Target, an SgcJ/EcaC family oxidoreductase from bacteria: MAVEKLYDDAWNQGDAGMLSSFFTPDAVIINPHGEVVEGRDEFKDLMGSLFLSRFKGSIHESKILRIHFLQGGVAVVDGEATVTEMSEQGDRSVTVVRFTDVMVKDSGRWLISDTRAYVFAPNQQS

Starting nanobody, numbered sequentially rather than by an antibody scheme: QVQLQESGGGLVQAGGSLRLSCAASGSTRLIFIMGWYRQAPGKEREFVAGITRLGITNYADSVKGRFTISRDNAKNTVYLQMNSLKPEDTAVYYCAVSLDFFGTTPSRDEESWNYWGQGTQVTVSS

A model of the two together, with the target as the first chain:
Amino acid sequence: MAVEKLYDDAWNQGDAGMLSSFFTPDAVIINPHGEVVEGRDEFKDLMGSLFLSRFKGSIHESKILRIHFLQGGVAVVDGEATVTEMSEQGDRSVTVVRFTDVMVKDSGRWLISDTRAYVFAPNQQS
Amino acid sequence: QVQLQESGGGLVQAGGSLRLSCAASGSTRLIFIMGWYRQAPGKEREFVAGITRLGITNYADSVKGRFTISRDNAKNTVYLQMNSLKPEDTAVYYCAVSLDFFGTTPSRDEESWNYWGQGTQVTVSS
Repeated sequence: MAVEKLYDDAWNQGDAGMLSSFFTPDAVIINPHGEVVEGRDEFKDLMGSLFLSRFKGSIHESKILRIHFLQGGVAVVDGEATVTEMSEQGDRSVTVVRFTDVMVKDSGRWLISDTRAYVFAPNQQS
Repeated sequence: QVQLQESGGGLVQAGGSLRLSCAASGSTRLIFIMGWYRQAPGKEREFVAGITRLGITNYADSVKGRFTISRDNAKNTVYLQMNSLKPEDTAVYYCAVSLDFFGTTPSRDEESWNYWGQGTQVTVSS
């Protein structure tokens, strides 16, 4: 499925309009701590601000781990996103997060209706 | 498109208390993290405390146990209760907000904060 690659391309160009276009208008996006962004327009506003601040010049790379097709043009996609950020001093930071997307096929296009970003619970420490 | 207004600063004797407030107005629905920085004369601005919309906090070591950050999400207002004040706490205190939906805890990195207030003076006399 090519949507994740096109998503990466949009992120890496800092193009919030293109990035948000991969979501349904009423999409719901939840981060690992339970914060919620509702709708394509809200996500566009958020990412536009972040591409001018924290994520300026950042690189997003997606790795698809599993695709599970359901009836009725629905798919569940599990993946891993890596965001590489570079400070003005040249310091590099890498963030890895798991995600699960619910995708729906609408007029021949796959769109993200729901995104859940998460990290696995810590294992036993010792 | 976010405006921040601090209040509550002033002159107080060592050992005393002050409560700072900062109200956000404008495009406030994407304010995920609110916080406080301070700058003493001749010093760089330093992180004091931050709080996420869900109540996760981060404190500078120098203020832990003496300062408490809180927020009222309905009023888009962040508070800093400062107890057991020391002359070393004398500084201009700045309110800041971040649109970082993806942050897991309030960042100490100044560049992660999107909007800043004008500052309010706190002076602690010996």

All structures and effects on binding described here are computed predictions, not experimental measurements.

## Trial 1: S112N

The change S112N, in CDR3 of the binder, greatly improved the modelled interface. Serine had made no lasting contact with the target, whereas asparagine lay against the target's loop residue R54 and hydrogen-bonded to its backbone. The longer amide side chain plausibly bridged a gap that serine could not.

Other contacts shifted too. The binder's F102 gained a backbone hydrogen bond to target R54, and its R29 gained a hydrogen bond to the backbone of target V36 and a salt bridge with E38. The binder's L54 lost contact with target G34. The benefit may therefore have reflected a wider settling of the loops. S112N was carried into the working design.

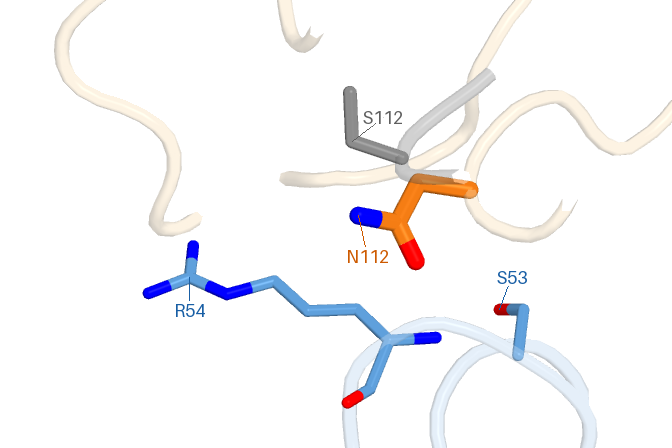
S112N beside target S53 and R54, with the old side chain in gray, the new one in orange and the target's residues in blue. These views use one predicted model apiece and draw its polar contacts as dashes; only those that persist from model to model count as bonds in the text.

## Trial 2: D100Q

With D100Q in CDR3, the modelled interface deteriorated sharply. The binder's aspartate had rested against target R54 and formed a salt bridge with it. With glutamine there, the binder could not be placed reliably, so no new contacts could be read. Glutamine is longer and uncharged, and the result suggested that a short acid paired with this arginine helped locate CDR3. D100 was retained.

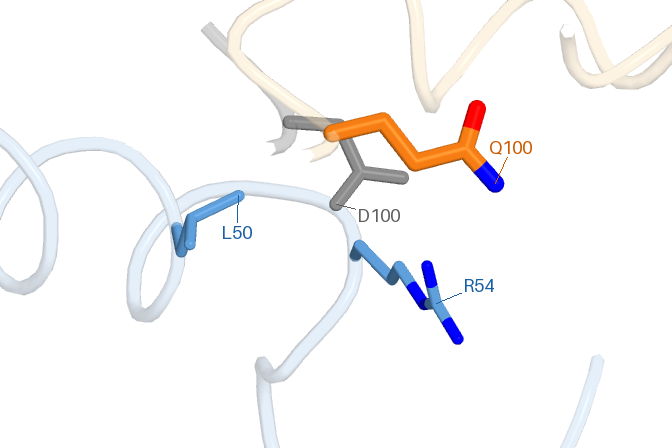
D100Q shown with target L50 and R54.

## Trial 3: F32L

Changing the CDR1 residue F32 to leucine, F32L, caused a large deterioration of the modelled interface. Phenylalanine had lain against E35 on a target strand, and the leucine variant yielded no trustworthy binding arrangement. Leucine is still hydrophobic, but it lacks the broad, flat ring. That ring may have covered the glutamate's carbon chain or supported the neighbouring binder loops, though its modest target contact did not explain so large a loss. The change was dropped.

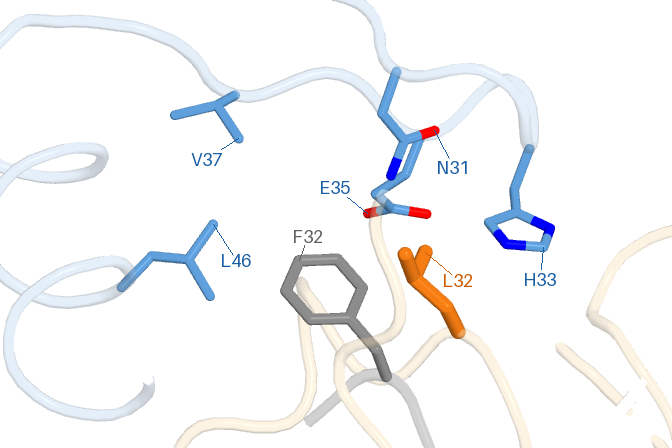
F32L shown with target N31, H33, E35, V37 and L46.

## Trial 4: E111H

The modelled interface improved with E111H, in CDR3. The binder's glutamate had sat close to target E88, putting like charges together. Histidine, which is mostly neutral, only grazed target S53 and R54, so relief of repulsion was a likelier explanation than new packing.

The gain came even though the binder's F102 and N112 lost the hydrogen bonds to target R54 that had appeared in trial 1. Those bonds were apparently not essential to a favorable model. E111H joined the working design.

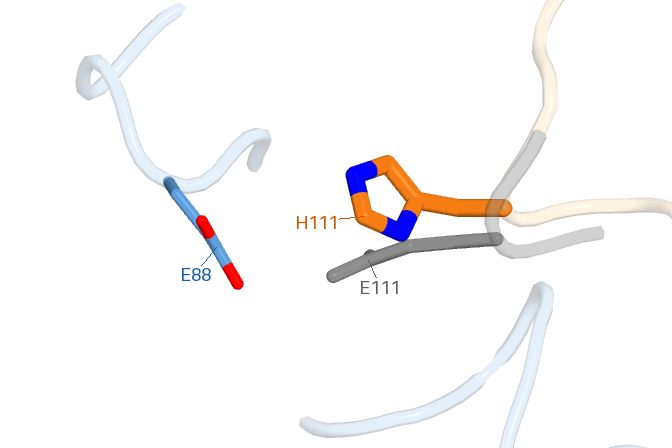
E111H shown with target E88.

## Trial 5: T104V

T104V, also in CDR3, left the modelled interface essentially unchanged. Both threonine and valine rested against the target's loop residue H33. These side chains have nearly the same branched shape, with valine carrying a methyl in place of the hydroxyl. The contact thus seemed to depend more on shape than on polarity. The working design kept T104.

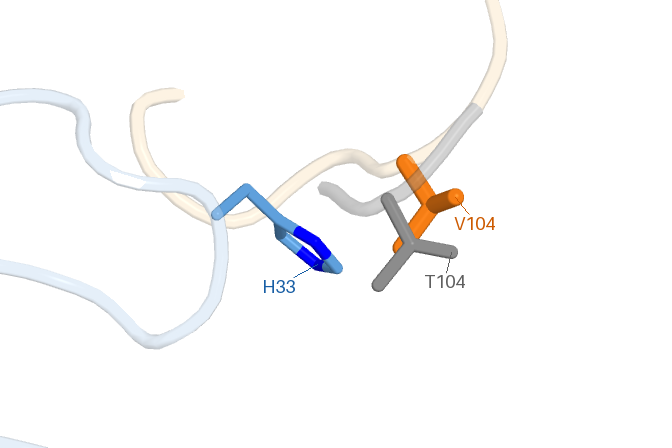
T104V shown with target H33.

## Trial 6: L99H and D109R

Two CDR3 changes, L99H and D109R, together improved the modelled interface. The binder's leucine had only brushed L46, S49 and L50 on a target helix. Histidine settled against S49 and hydrogen-bonded to it, a sensible pairing of a polar ring with a hydroxyl.

At binder position 109, aspartate had made no persistent contact, and arginine just reached target E85. A positive charge could suit the neighbourhood of target E85 and E88, although no salt bridge appeared. Because the changes came together, neither could be given the credit. Both were carried forward.

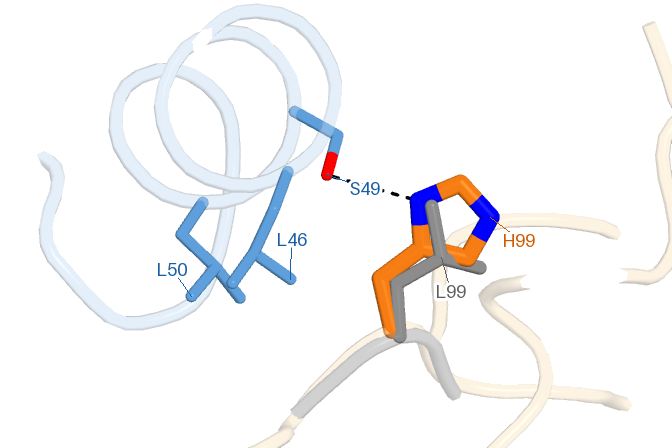
L99H shown with target L46, S49 and L50.

## Trial 7: L54R

The CDR2 change L54R made no appreciable difference to the modelled interface. The binder's leucine had touched target H33 and E35. Arginine kept the H33 contact and added a hydrogen bond to that residue's backbone, but it no longer lay against E35 and formed no salt bridge with it. Elsewhere, binder R29 regained a salt bridge with target E38. The new polar contacts may simply have offset the lost packing. Leucine stayed in the working design.

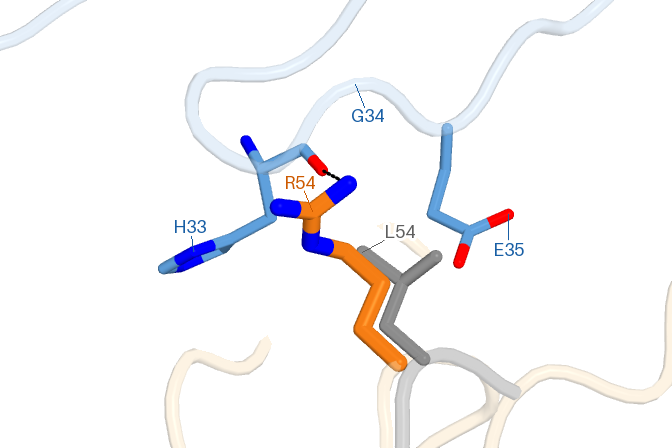
The binder's L54R shown with target H33, G34 and E35.

## Trial 8: F101D and F102I

When F101D and F102I were made together in CDR3, the modelled interface deteriorated severely. The binder's F101 had spread across the target's strand residues I29, I30, N31, E35, V36 and V37 and the helix residue L46, with a backbone hydrogen bond to N31. Aspartate hydrogen-bonded to N31, made a backbone hydrogen bond with H33 and touched E35, but left the hydrophobic residues behind.

The binder's F102 had lain against target M47, L50 and F55, whereas isoleucine rested on R54 instead. Binder R29 picked up contact with target E38 and H99 with L46, while binder L54 lost E35. The likely cost was the loss of aromatic packing on nonpolar surface, though the share of each change was unresolved. Neither was kept.

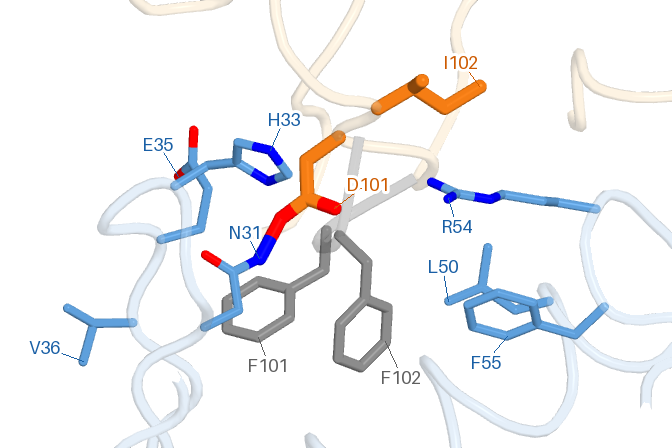
F101D and F102I shown with target N31, H33, E35, V36, L50, R54 and F55.

## Trial 9: L30K

L30K, in CDR1, made the modelled interface deteriorate. The binder's leucine had lain along E42, D45 and L46 of a target helix. Lysine stayed against D45 and L46 and formed a salt bridge with D45, but it lost E42, and binder F101 lost its contact with target I30. Despite the nearby acids, a compact hydrophobic side chain seemed to suit this spot better, perhaps because an exposed salt bridge repaid little of the lost packing. L30 was retained.

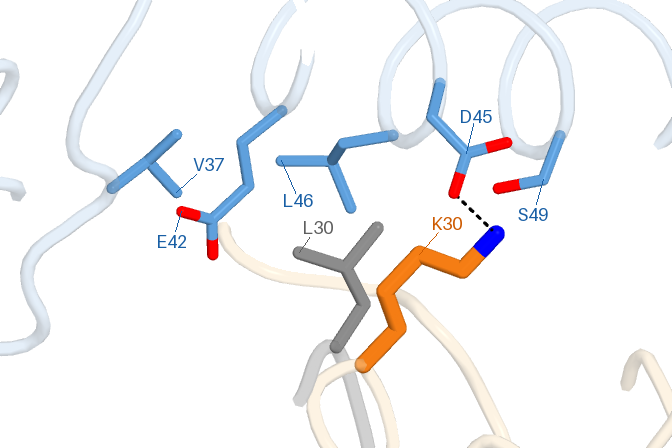
The binder's L30K shown with target V37, E42, D45, L46 and S49.

## Trial 10: R109T and N114S

A large deterioration of the modelled interface followed the paired CDR3 changes R109T and N114S. The binder's arginine had lightly touched target E85, and threonine lay against E88 instead. Binder N114 had hydrogen-bonded to target S53, while the shorter serine only skimmed S49 and S53. Losing that bond, losing a positive charge near the target's acids, or both could have been responsible. The working design kept R109 and N114.

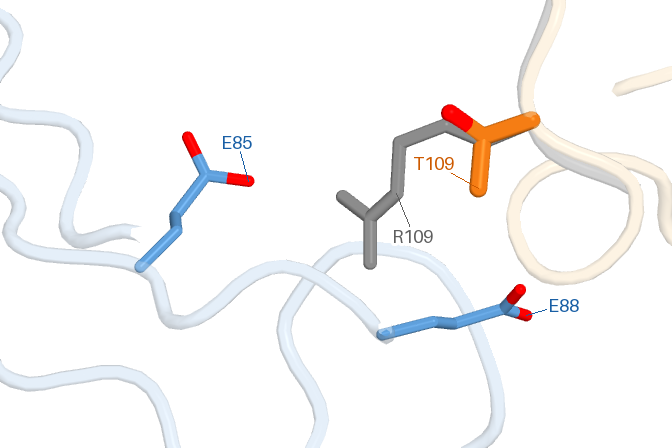
R109T shown with target E85 and E88.

## Trial 11: F101A

On its own, F101A in CDR3 greatly deteriorated the modelled interface. Alanine preserved the backbone hydrogen bond to target N31 and a contact with E35, but lost the ring's packing against I29, I30, N31, V36, V37 and L46. Binder F102 gained contact with target N31 and a backbone hydrogen bond to H33, while binder L54 lost E35.

This single change isolated position 101 as trial 8 had not. Since the bond to N31 survived, the damage most likely came from removing the large hydrophobic side chain. F101 stayed.

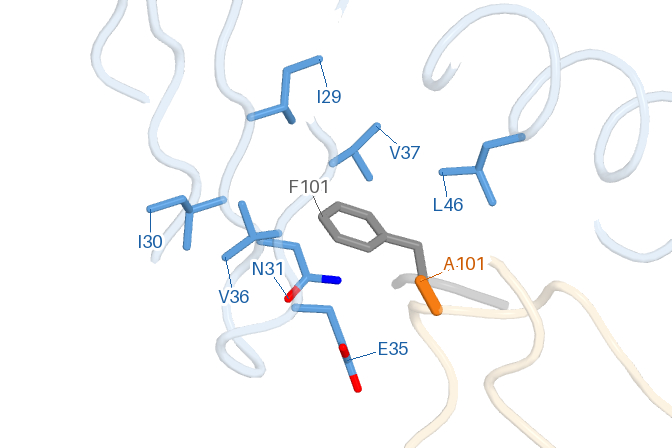
F101A shown with target I29, I30, N31, E35, V36, V37 and L46.

## Trial 12: G103D

The modelled interface deteriorated with the CDR3 change G103D. Glycine and aspartate both made only glancing contact with target H33 and R54, and the new acid formed no salt bridge with that arginine. The contacts did not explain the loss. One possibility was that glycine allowed a backbone shape that helped position the binder's adjacent phenylalanines. The change was discarded.

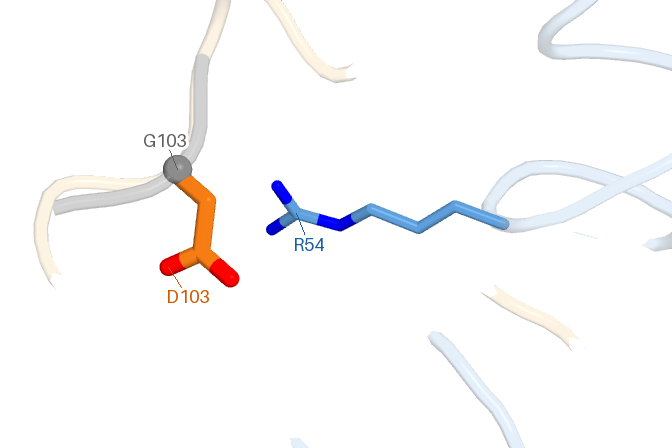
G103D shown with target R54.

## Trial 13: G103S and R109I

Combining G103S with R109I in CDR3 also led the modelled interface to deteriorate. Serine, like glycine, only brushed target H33 and R54. Isoleucine at binder position 109 lost the arginine's faint contact with target E85 and found no stable replacement. The outcome was consistent with a preference for glycine at 103, for a positive charge at 109, or for both. Neither change was adopted.

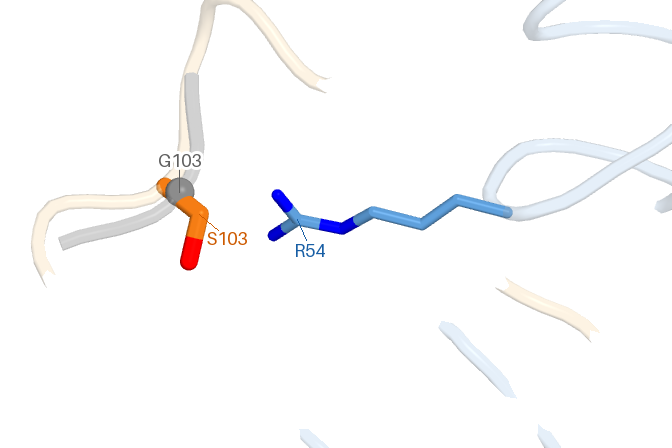
G103S shown with target R54.

## Trial 14: F102N

F102N, made alone in CDR3, produced a steep deterioration of the modelled interface. The binder's phenylalanine had nestled against target M47, L50 and F55, whereas asparagine left that patch and was only loosely in touch with H33 and R54. A small polar amide was presumably a poor partner for such nonpolar surface.

The disturbance spread to other loops: binder L30 lost target D45, and binder L54 lost H33 and E35. A salt bridge from binder R29 to target E38 and a contact from binder H99 to target L46 did not compensate. F102 was kept.

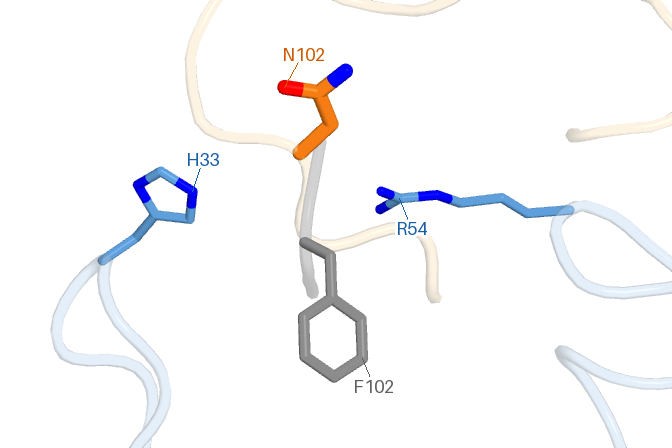
F102N shown with target H33 and R54, with the old binder laid onto the new pose.

## Trial 15: F101P and N112F

With the CDR3 changes F101P and N112F, the modelled interface deteriorated drastically. Binder F101 had covered the surface between the target's strand residues and L46, and N112 had rested against target R54. No dependable placement emerged for the variant. Proline removes the aromatic ring, restricts the backbone and cannot donate a backbone hydrogen bond. Given trial 11, it was the likelier cause, but the effect of N112F remained unknown. Both changes were dropped.

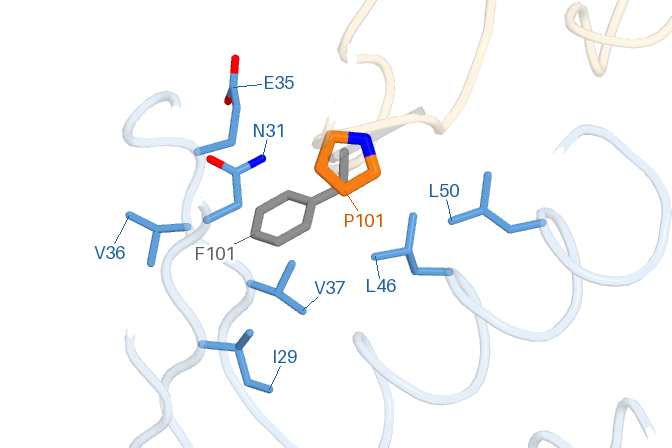
F101P shown with target I29, N31, E35, V36, V37, L46 and L50.

## Trial 16: N112Y

After N112Y in CDR3, the modelled interface held about level. Tyrosine kept the asparagine's contact with target R54 and added hydrogen bonds to R54 and E85. The position evidently had room for a ring, but the extra bonds brought no net gain, perhaps because they competed with water. Alongside trial 1, this suggested that reaching target R54 mattered more than the exact side chain. The working design retained N112.

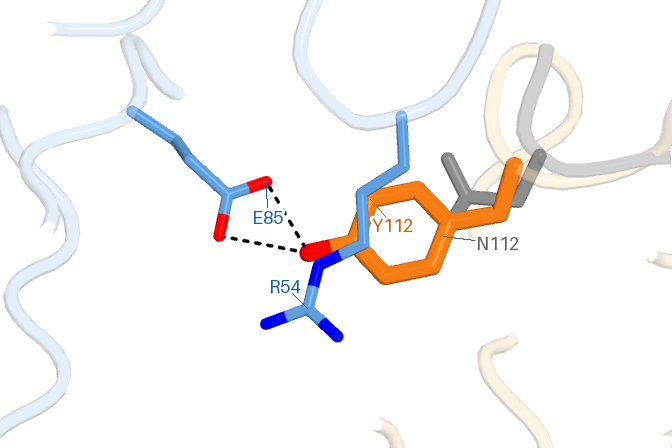
N112Y shown with target R54 and E85.

## Trial 17: F32H and R53Y

Pairing F32H in CDR1 with R53Y in CDR2 made the modelled interface deteriorate heavily. The binder's F32 and R53 had both lain against target E35, with the arginine also forming a salt bridge. The variant could not be positioned with any certainty. Histidine is smaller and more polar than phenylalanine, and tyrosine lacks arginine's charge, so both may have weakened the predicted hold on E35. Trial 3 had already shown position 32 to be sensitive, which left the cost of R53Y undetermined. Neither change was kept.

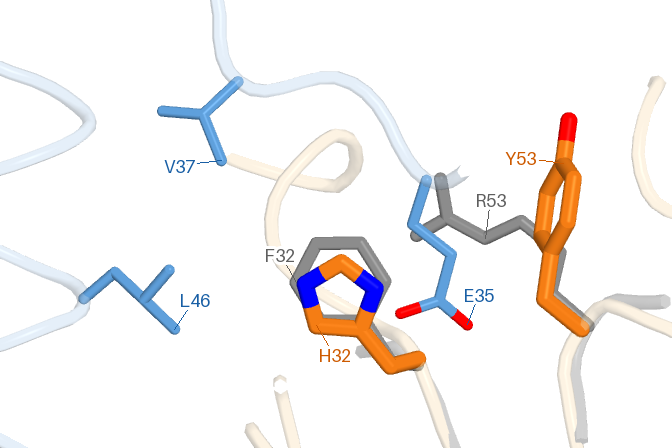
The binder's F32H and R53Y shown with target E35, V37 and L46.

## The resulting design

The best design overall was the one from trial 6, carrying L99H, D109R, E111H and S112N. Its modelled interface was greatly improved over the start and was predicted with confidence. In this model, binder H111 lay against target S53 and K56 and hydrogen-bonded to the backbone of S53.

Its sequence: QVQLQESGGGLVQAGGSLRLSCAASGSTRLIFIMGWYRQAPGKEREFVAGITRLGITNYADSVKGRFTISRDNAKNTVYLQMNSLKPEDTAVYYCAVSHDFFGTTPSRREHNWNYWGQGTQVTVSS

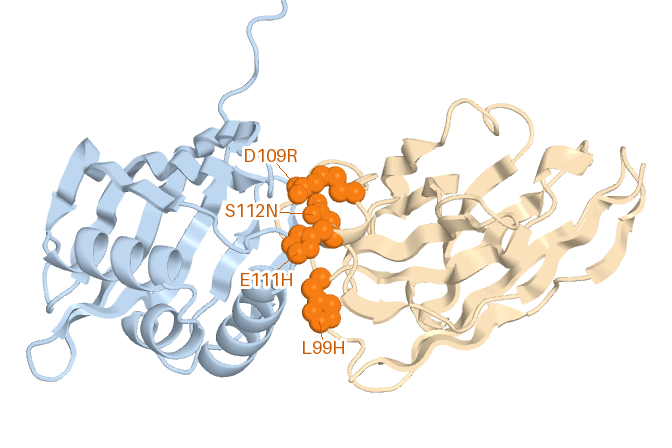
The whole final complex, with the target in pale blue, the binder in pale orange and the side chains that differ from the start as orange spheres.

## What this target wants

The predictions favored a hydrophobic centre built on two CDR3 phenylalanines. Binder F101 covered the target surface formed by I29, I30, V36, V37 and L46, and F102 met M47, L50 and F55. Charge pairs flanked them, joining binder D100 to target R54, binder R53 to target E35 and binder R29 to target E42. Of these, only D100 was tested alone, and R29 was never changed. In CDR1, the models preferred phenylalanine at 32, against target E35, and leucine at 30, along the target helix.

The predicted gains came around this centre. They favored a side chain at binder position 112 long enough to reach target R54, histidine rather than an acid at 111, and the combination of H99, bonded to target S49, with R109 near target E85. N114, bonded to target S53, and G103 also appeared worth keeping. Valine at 104, arginine at 54 and tyrosine at 112 were tolerated without benefit.

The predictions argued against small or polar replacements at binder positions 101 and 102, neutralizing D100, replacing F32 and placing an acid next to target E88. Added hydrogen bonds or salt bridges did not reliably help, especially when they came at the expense of hydrophobic packing.